# Shaping a minibinder for a carrier domain-containing protein

Target, a carrier domain-containing protein: MYLAKVKEIAANILFLDSSDDIESDASFEEIGFSSIDFIDFCYEVKAQINPGIEPHDIWPFTKLLIDPQFCTEGCWTEVGKELVNEILGVDSSVEVNPKSLDKYWTPKFCAQRIEAVLNA

Starting binder: GPLEKVLDVEGKAPFKMILEQILYEAMEEFKGKEPSEEEFLEAFLKLVKENREENGEMPKDVKEDVDELIEAIEEVLAN

Computed backbone of the complex, before any changes:
């Protein structure tokens, strides 16, 4: 389980007193992460968890967002919807808007991705 | 500084994540080094342009955001 470590890293980046102050279901943006904080977080994951983890392993949506087979005109295609919901682990009936995808970038999701990558 | 200004003009969720991955790649290029802001921005601009060229069929709204980013970086570098 990597959730505790993920929260510890996040709290340290934000200079918080305790990792318990990190809400596991709140997005990193809601917690206070800037784009630079995301980069620092990725480096700390390598240093503290596993140097083989790359940003695309834990946030794998960039290739989907730029490929018209998966995303076009600001909307997921049918194939894109299925893949995004599968990766996020949400029910197929959930509508995930590409423009609000960052709200799913949470400590809980990150920990699940790290576990999946390291146990594959 | 100039990097912060570039990052401030990018606030759209899908583009932000693309930007962060390109930014990570630029930082990896200079890992263990201390480039000037100009050196870093030139490398970042090169990677953004390469990403645009490699993804020729990218969605229109993403393409527009990438073009706006390129213009912002070029304006900073012209100063």
């Amino acid at each position: 389980m990597y959730l505790a470590k993920v929260k510890e890293i996040a709290a340290n980046i934000l200079f918080l007193d305790s990792s318990d102050d990190i809400e596991s279901d709140a997005s990193f943006e809601e917690i206070g992460f800037s784009s630079i904080d995301f980069i620092d977080f990725c480096y700390e994951v390598k240093a503290q968890i596993n140097p083989g983890i790359e940003p695309h392993d834990i946030w794998p949506f960039t290739k989907l967002l730029i490929d018209p087979q998966f995303c076009t005109e600001g909307c997921w295609t049918e194939v894109g919807k299925e893949l995004v919901n599968e990766i996020l682990g949400v029910d197929s009936s959930v509508e995930v808007n590409p423009k609000s995808l960052d709200k799913y970038w949470t400590p809980k999701f990150c920990a699940q991705r790290i576990e999946a990558v390291l146990n594959a | 500084g100039p990097l912060e200004k570039v990052l401030d003009v990018e606030g759209k969720a899908p583009f932000k994540m693309i930007l962060e991955q390109i930014l990570y790649e630029a930082m990896e290029e200079f890992k263990g080094k201390e480039p000037s802001e100009e050196e870093f921005l030139e490398a970042f601009l090169k990677l953004v342009k390469e990403n645009r060229e490699e993804n020729g069929e990218m969605p229109k709204d993403v393409k527009e955001d990438v073009d706006e980013l390129i213009e912002a970086i070029e304006e900073v570098l012209a100063n």

Every structure and binding outcome we discuss comes from computation, not from experiment.

## The binding face of helix 2

We begin with M17F+E20F. In the parent sequence, meaning our best design so far, binder M17 rests on the target's W59, D102 and W105, while binder E20 hydrogen-bonds to target S35 and touches F38. The variant is predicted to engage the target about as strongly as the parent does, so we keep the parent. F17 adds target L101, and F20 trades the S35 bond for packing against F38, I39, P55 and W105. New nonpolar contact may offset the lost polar contact.

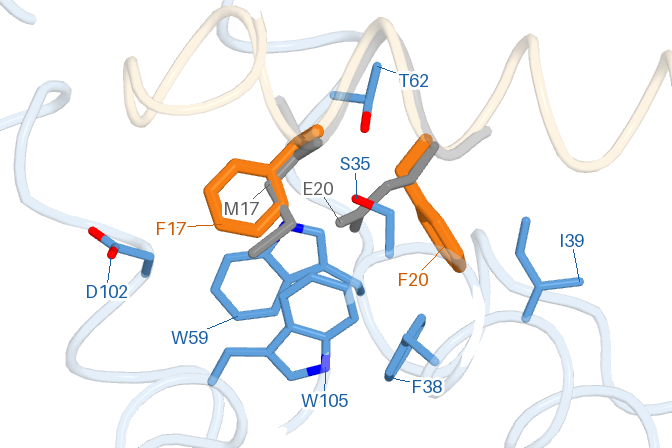
M17F+E20F near target S35, F38, W59 and W105, with old side chains gray, new ones orange and target residues blue. The close-ups each come from a single predicted structure, whose polar contacts are dashed; only those that persist from model to model count as bonds in the text.

Next comes E28I. Binder E28 lies against target Y43 and hydrogen-bonds to it. The predicted effect on engagement: reduced relative to the parent. The variant has no reliable modelled placement, so we cannot inspect its contacts, but isoleucine has no side-chain oxygen to accept a bond from a tyrosine hydroxyl.

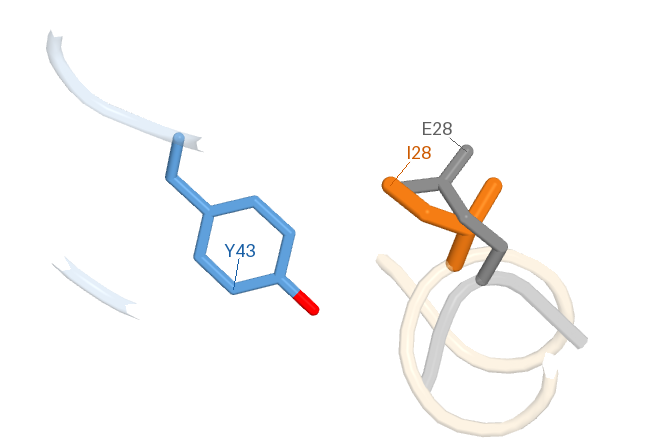
E28I beside target Y43.

Now take Y24F+M27F. Binder Y24 touches target I39, Y43 and P55 and hydrogen-bonds to E54, while binder M27 touches I39. Swapping in this pair is expected to give a far stronger binder, and it becomes the parent sequence. F24 gives up the E54 bond and adds target C42, and F27 spans target I36 and I39. Elsewhere, binder E10 gains a hydrogen bond to target S35. The rings plausibly suit this largely nonpolar helical surface, although this trial alone cannot divide the credit.

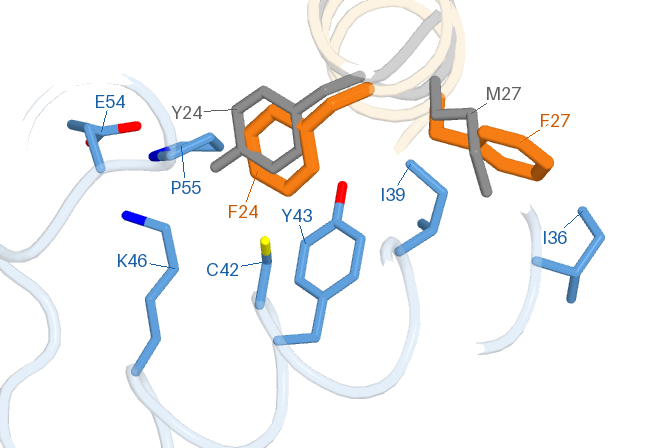
Y24F+M27F among target I36, I39, C42, Y43, E54 and P55.

## Around the start of helix 2

Our next trial is K16E+D61R, a pair of charge reversals. Binder K16 only grazes target E29 and D102, while D61, on binder helix 4, forms a salt bridge with target K99. The variant is predicted to bind about as strongly as the parent, which we retain. E16 now touches target W59, R61 has no lasting partner, and the binder sits differently. Given that rearrangement, we cannot conclude that the salt bridge is dispensable in the original orientation.

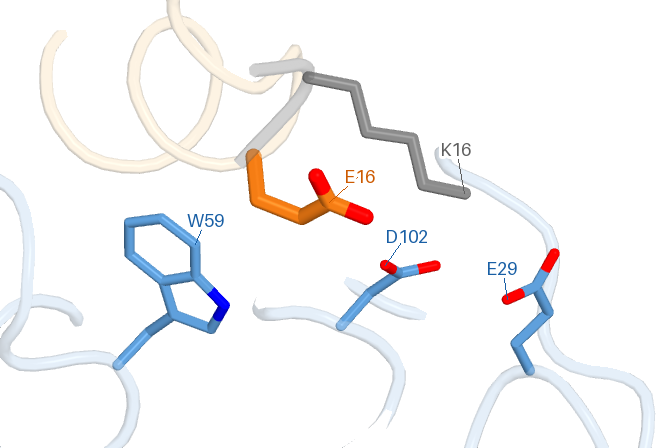
K16E with target E29, W59 and D102.

Consider I18K. Binder I18 nestles against target T62 and L65. Here the computed effect on engagement is a large reduction, and no dependable complex emerges. The likely problem is burial: lysine would bring a charge that prefers water into a space occupied by a branched hydrocarbon.

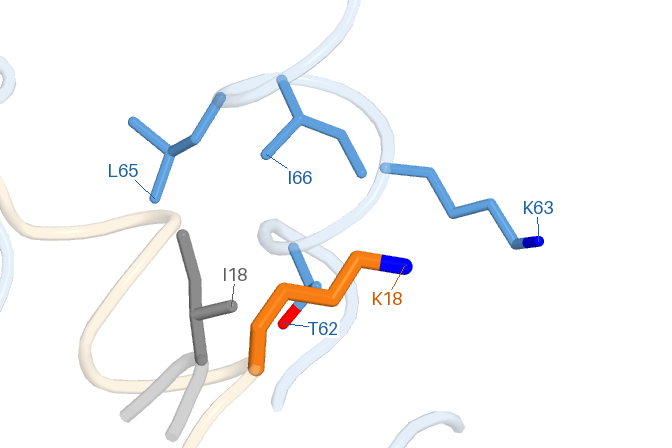
I18K laid onto the parent's pose, near target T62, K63, L65 and I66.

With E20Y+Q21N we change neighboring polar residues. Binder E20 bonds to target S35 and touches F38, while binder Q21 hydrogen-bonds to target T62 and the backbone of W59. Making these swaps leaves a weaker predicted binder. Y20 touches S35, F38 and W105 but makes no bond to S35. N21 keeps the T62 bond and loses the one to W59, perhaps because asparagine is a carbon shorter. Either mutation could be responsible.

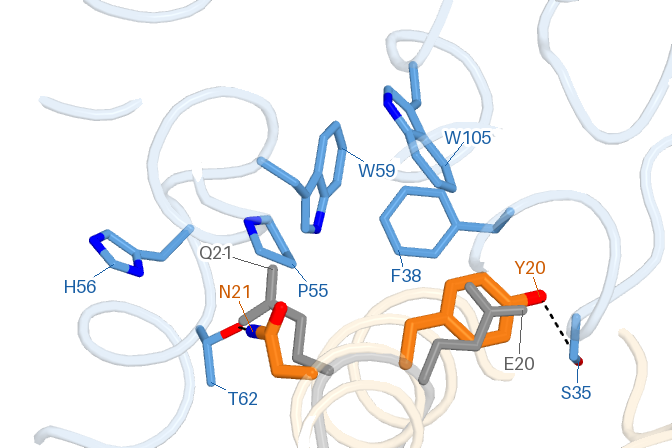
E20Y+Q21N among target S35, F38, W59, T62 and W105.

What about E20Y alone, replacing that same glutamate at target S35 and F38? This variant is predicted to engage less strongly than the parent, so the tyrosine is enough to do harm. It again reaches target W105 without bonding to S35, and even the unchanged binder Q21 loses its bond to target W59. Since phenylalanine was tolerated here alongside M17F in the earlier parent, the trouble may be how tyrosine disturbs its neighbors, more than any ban on rings.

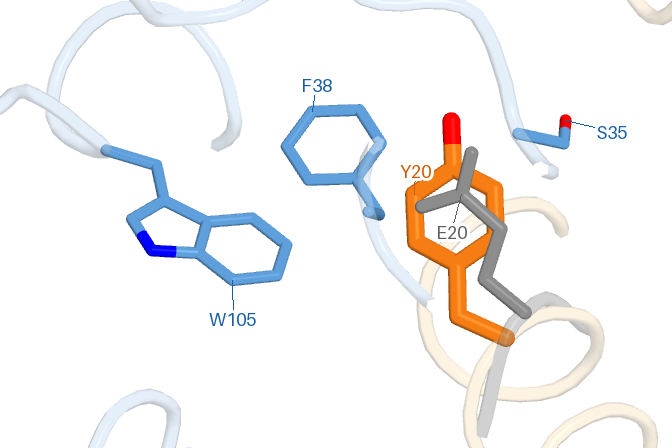
E20Y with target S35, F38 and W105.

## Along the length of helix 2

E28Q changes the binder glutamate that hydrogen-bonds to target Y43 into an amide. The effect on modelled engagement: sharply reduced, with no trustworthy bound structure. Glutamine is similar in size and can still form hydrogen bonds. Taken with E28I, this suggests that the charged carboxylate itself matters.

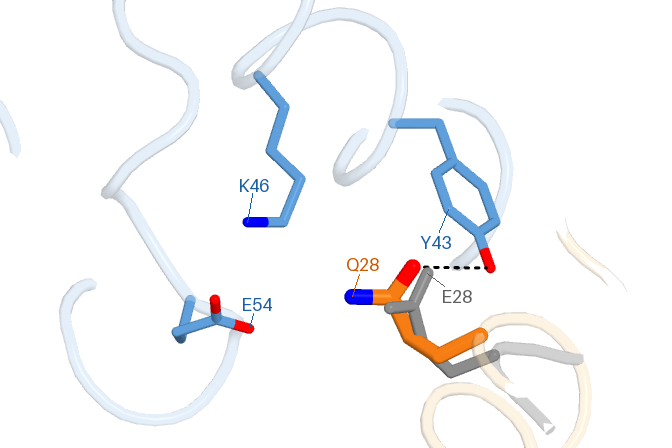
E28Q near target Y43, K46 and E54.

Next is Q21V+K31N. Binder Q21 bonds to target W59 and T62, and K31, in the loop after helix 2, just brushes target Y43. Swapping these in is expected to leave a far weaker binder, whose position on the target is uncertain. Valine cannot make glutamine's side-chain hydrogen bonds, which makes it the likelier culprit, but we have no trial separating the mutations.

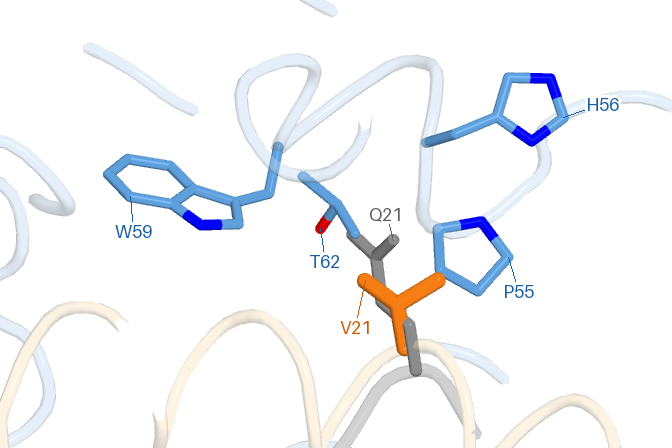
Q21V with target P55, H56, W59 and T62.

In L23G, we replace a binder leucine that leans on target I39. The variant is predicted to engage far less strongly than the parent and cannot be placed with confidence. Glycine removes the nonpolar side chain and also tends to destabilize helices, so both packing and helix shape may suffer.

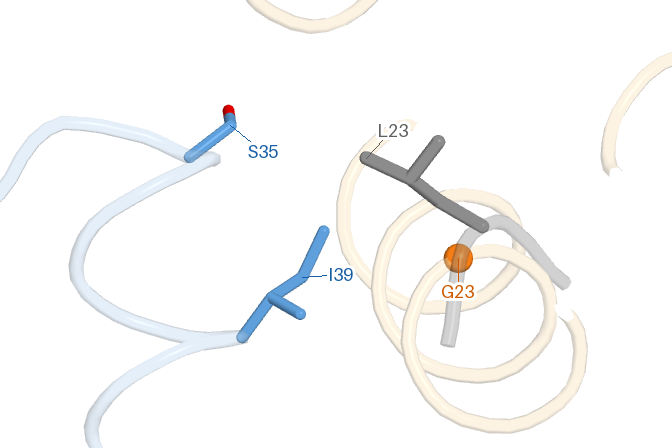
L23G near target S35 and I39.

Now for M17Y. In the current parent, binder M17 fits among the target's aromatic F38, W59 and W105. The predicted effect is reduced engagement. Y17 keeps W59 but leaves the other rings for target L65, L101 and D102, hydrogen-bonding to both the side chain and backbone of D102. Meanwhile, binder Q21 loses its bonds to target W59 and T62. Phenylalanine was tolerated in our opening pair, so the hydroxyl may be drawing this ring into a position that costs more than the new bonds return.

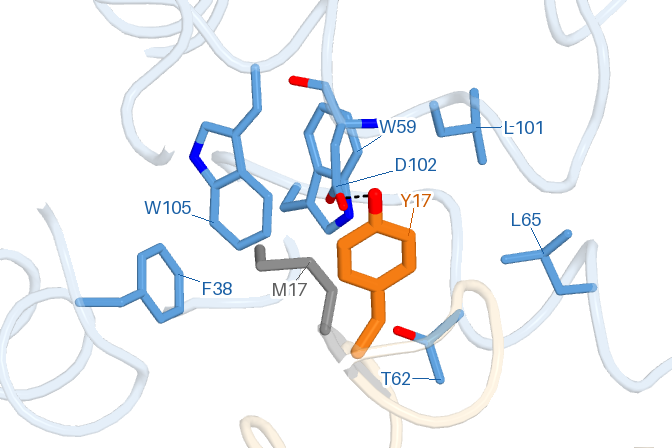
M17Y among target F38, W59, L65, L101, D102 and W105.

F27M returns the binder residue covering target I36 and I39 to its starting identity, with F24 still present. Putting methionine back leaves a much weaker predicted binder, with no reliable placement. This isolates position 27 and shows that the predicted benefit of Y24F+M27F depends on its ring. A broad, rigid side chain probably covers those isoleucines better than a flexible one.

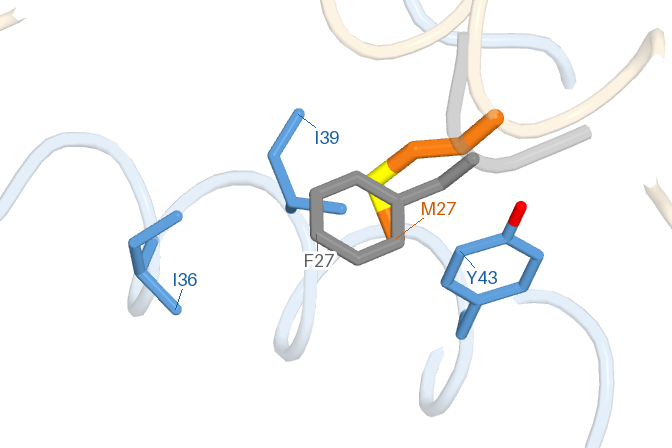
F27M beside target I36, I39 and Y43.

## The flanking loops and helices

We move to E57L+D61Q. Binder loop residue E57 skims target I66 and P68, and binder D61 pairs with target K99. The variant is predicted to engage far less strongly than the parent. L57 still only skims the same residues, while Q61 loses hold of K99. An uncompensated loss of the salt bridge is a plausible reason. K16E+D61R lost it without a clear penalty, but that variant adopted another orientation.

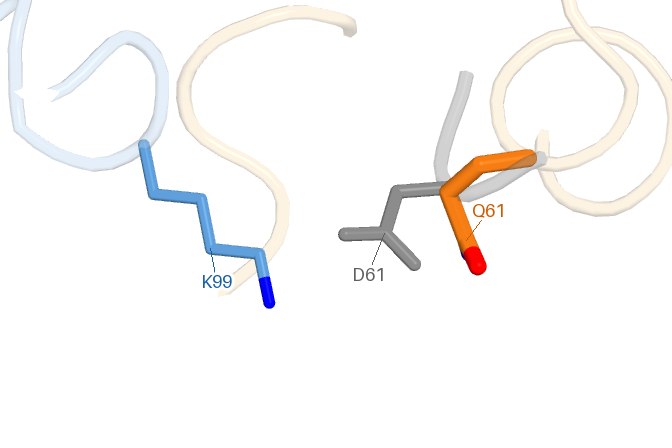
D61Q with target K99.

On binder helix 1, E10I replaces the glutamate that hydrogen-bonds to target S35. The computed effect on engagement: greatly improved, and we carry this forward as the parent sequence. I10 itself hardly reaches S35. The new contacts appear elsewhere, with binder I18 meeting target W59, binder F24 meeting target K46, and binder P59 meeting target T72. Isoleucine may help the whole binder settle, or remove a charge that is costly to bury. Its own contacts do not explain the gain.

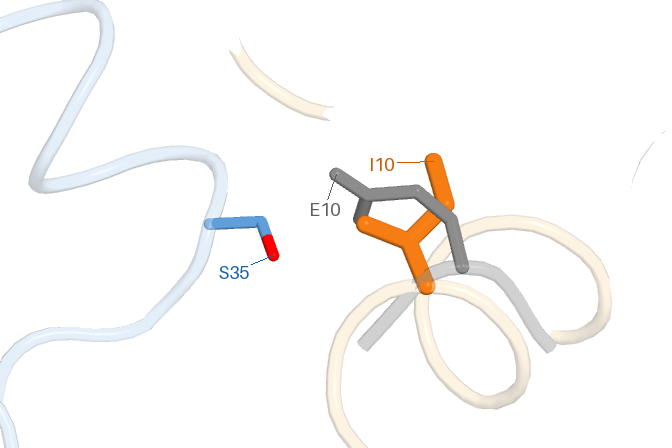
E10I beside target S35.

A43L enlarges a residue on binder helix 3 that has no persistent contact with the target. Swapping in leucine is expected to leave a roughly equal binder, so the parent stays. L43 makes no steady contact either, and its extra bulk presumably has little bearing on the interface.

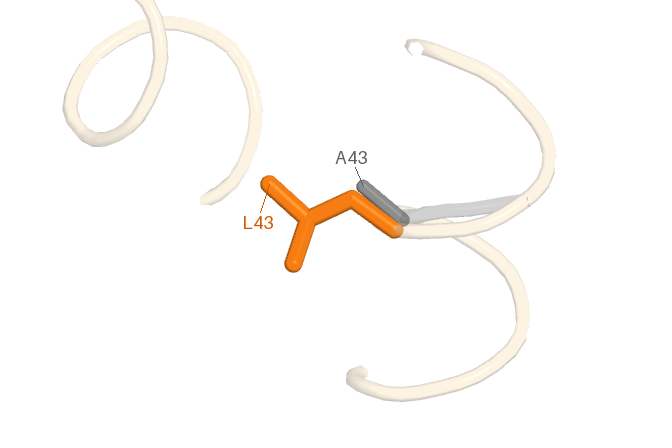
A43L, with no target residue close enough to be drawn.

E4K+K12N alters charges on binder helix 1, where neither original residue keeps in touch with the target. The variant is predicted to engage about as strongly as the parent, and we leave it behind. Neither new side chain finds a partner, and binder K31 loses a contact with target Y43. These positions seem to be peripheral to binding.

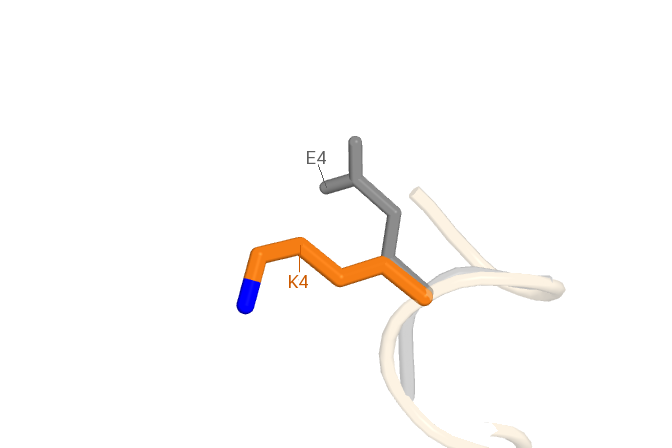
E4K, with no target residue within drawing range.

## Helices 3 and 2

Now consider N51F, on binder helix 3, where the asparagine has no stable target contact. The predicted effect is improved engagement, and the mutation joins the parent sequence. F51 reaches target T62 and I66, while binder E57 gains contact with target P68. The larger ring probably extends the nonpolar patch around binder I18, which also touches T62. Compare A43L: added bulk seems to pay when it can actually reach the target.

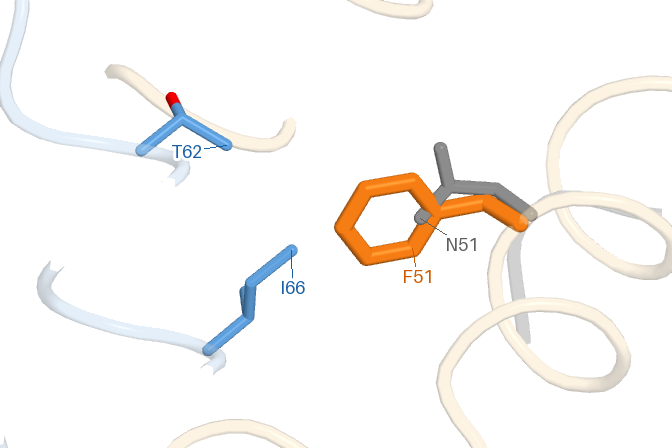
N51F with target T62 and I66.

Back on helix 2, F24M replaces the binder ring that touches target I39, C42, Y43, K46 and P55. Swapping in methionine leaves a weaker predicted binder, so we keep phenylalanine. M24 retains those neighbors except K46, and binder Q21 gains contact with target P55. The slimmer, more flexible side chain probably fills this site less completely.

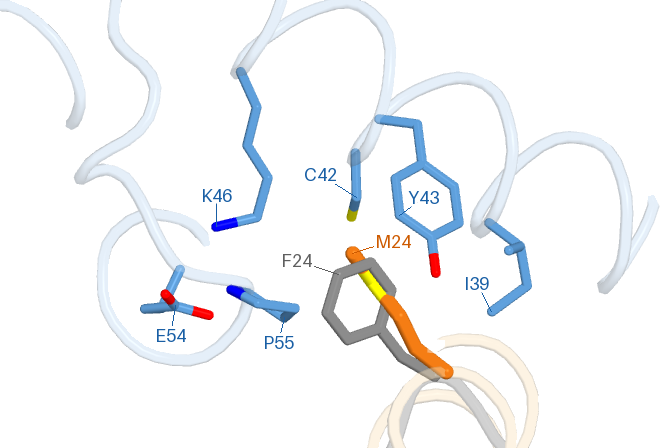
F24M among target I39, C42, Y43, K46 and P55.

## What this target wants

The best design in the series carries E10I+Y24F+M27F+N51F. It is predicted to bind far better than the starting design, and its interface is modelled with confidence.

Final binder: GPLEKVLDVIGKAPFKMILEQILFEAFEEFKGKEPSEEEFLEAFLKLVKEFREENGEMPKDVKEDVDELIEAIEEVLAN

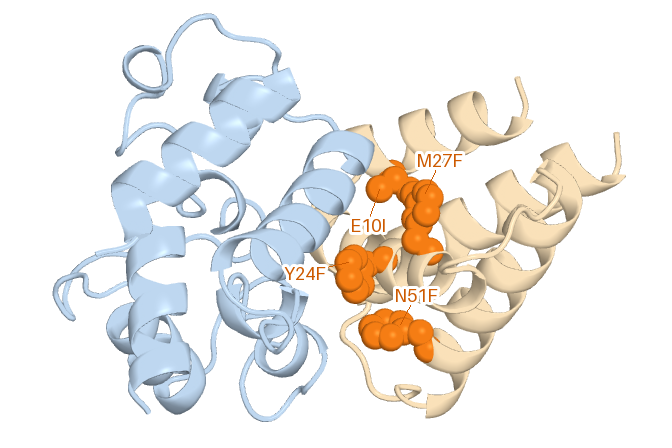
The final complex, with the target pale blue, the binder pale orange and the side chains of E10I+Y24F+M27F+N51F as orange spheres.

The predictions favor an interface built on binder helix 2, with a nonpolar core. Binder L23, F24 and F27 together cover the target surface around I36, I39, C42 and Y43, and phenylalanine outperforms methionine at both 24 and 27. Binder M17 fits among target F38, W59 and W105, while binder I18 and F51 supply hydrophobic cover for target T62, L65 and I66. At binder position 10, isoleucine is favored over glutamate, apparently for indirect reasons.

Around that core, the predictions favor particular polar partners: a glutamate at binder position 28 for target Y43, and probably a glutamine at 21 for target T62 and the W59 backbone. Binder E20 at target S35 and binder D61 at target K99 also look worth keeping, although each can be replaced without clear predicted cost in one of our paired trials.

The changes to avoid, on this computed evidence, are lysine at binder position 18, glycine at 23, tyrosine at 17 or 20, and neutral replacements at 28. And as M17Y and E10I remind us, a hydrogen bond gained or lost has to be weighed against what happens across the rest of the interface.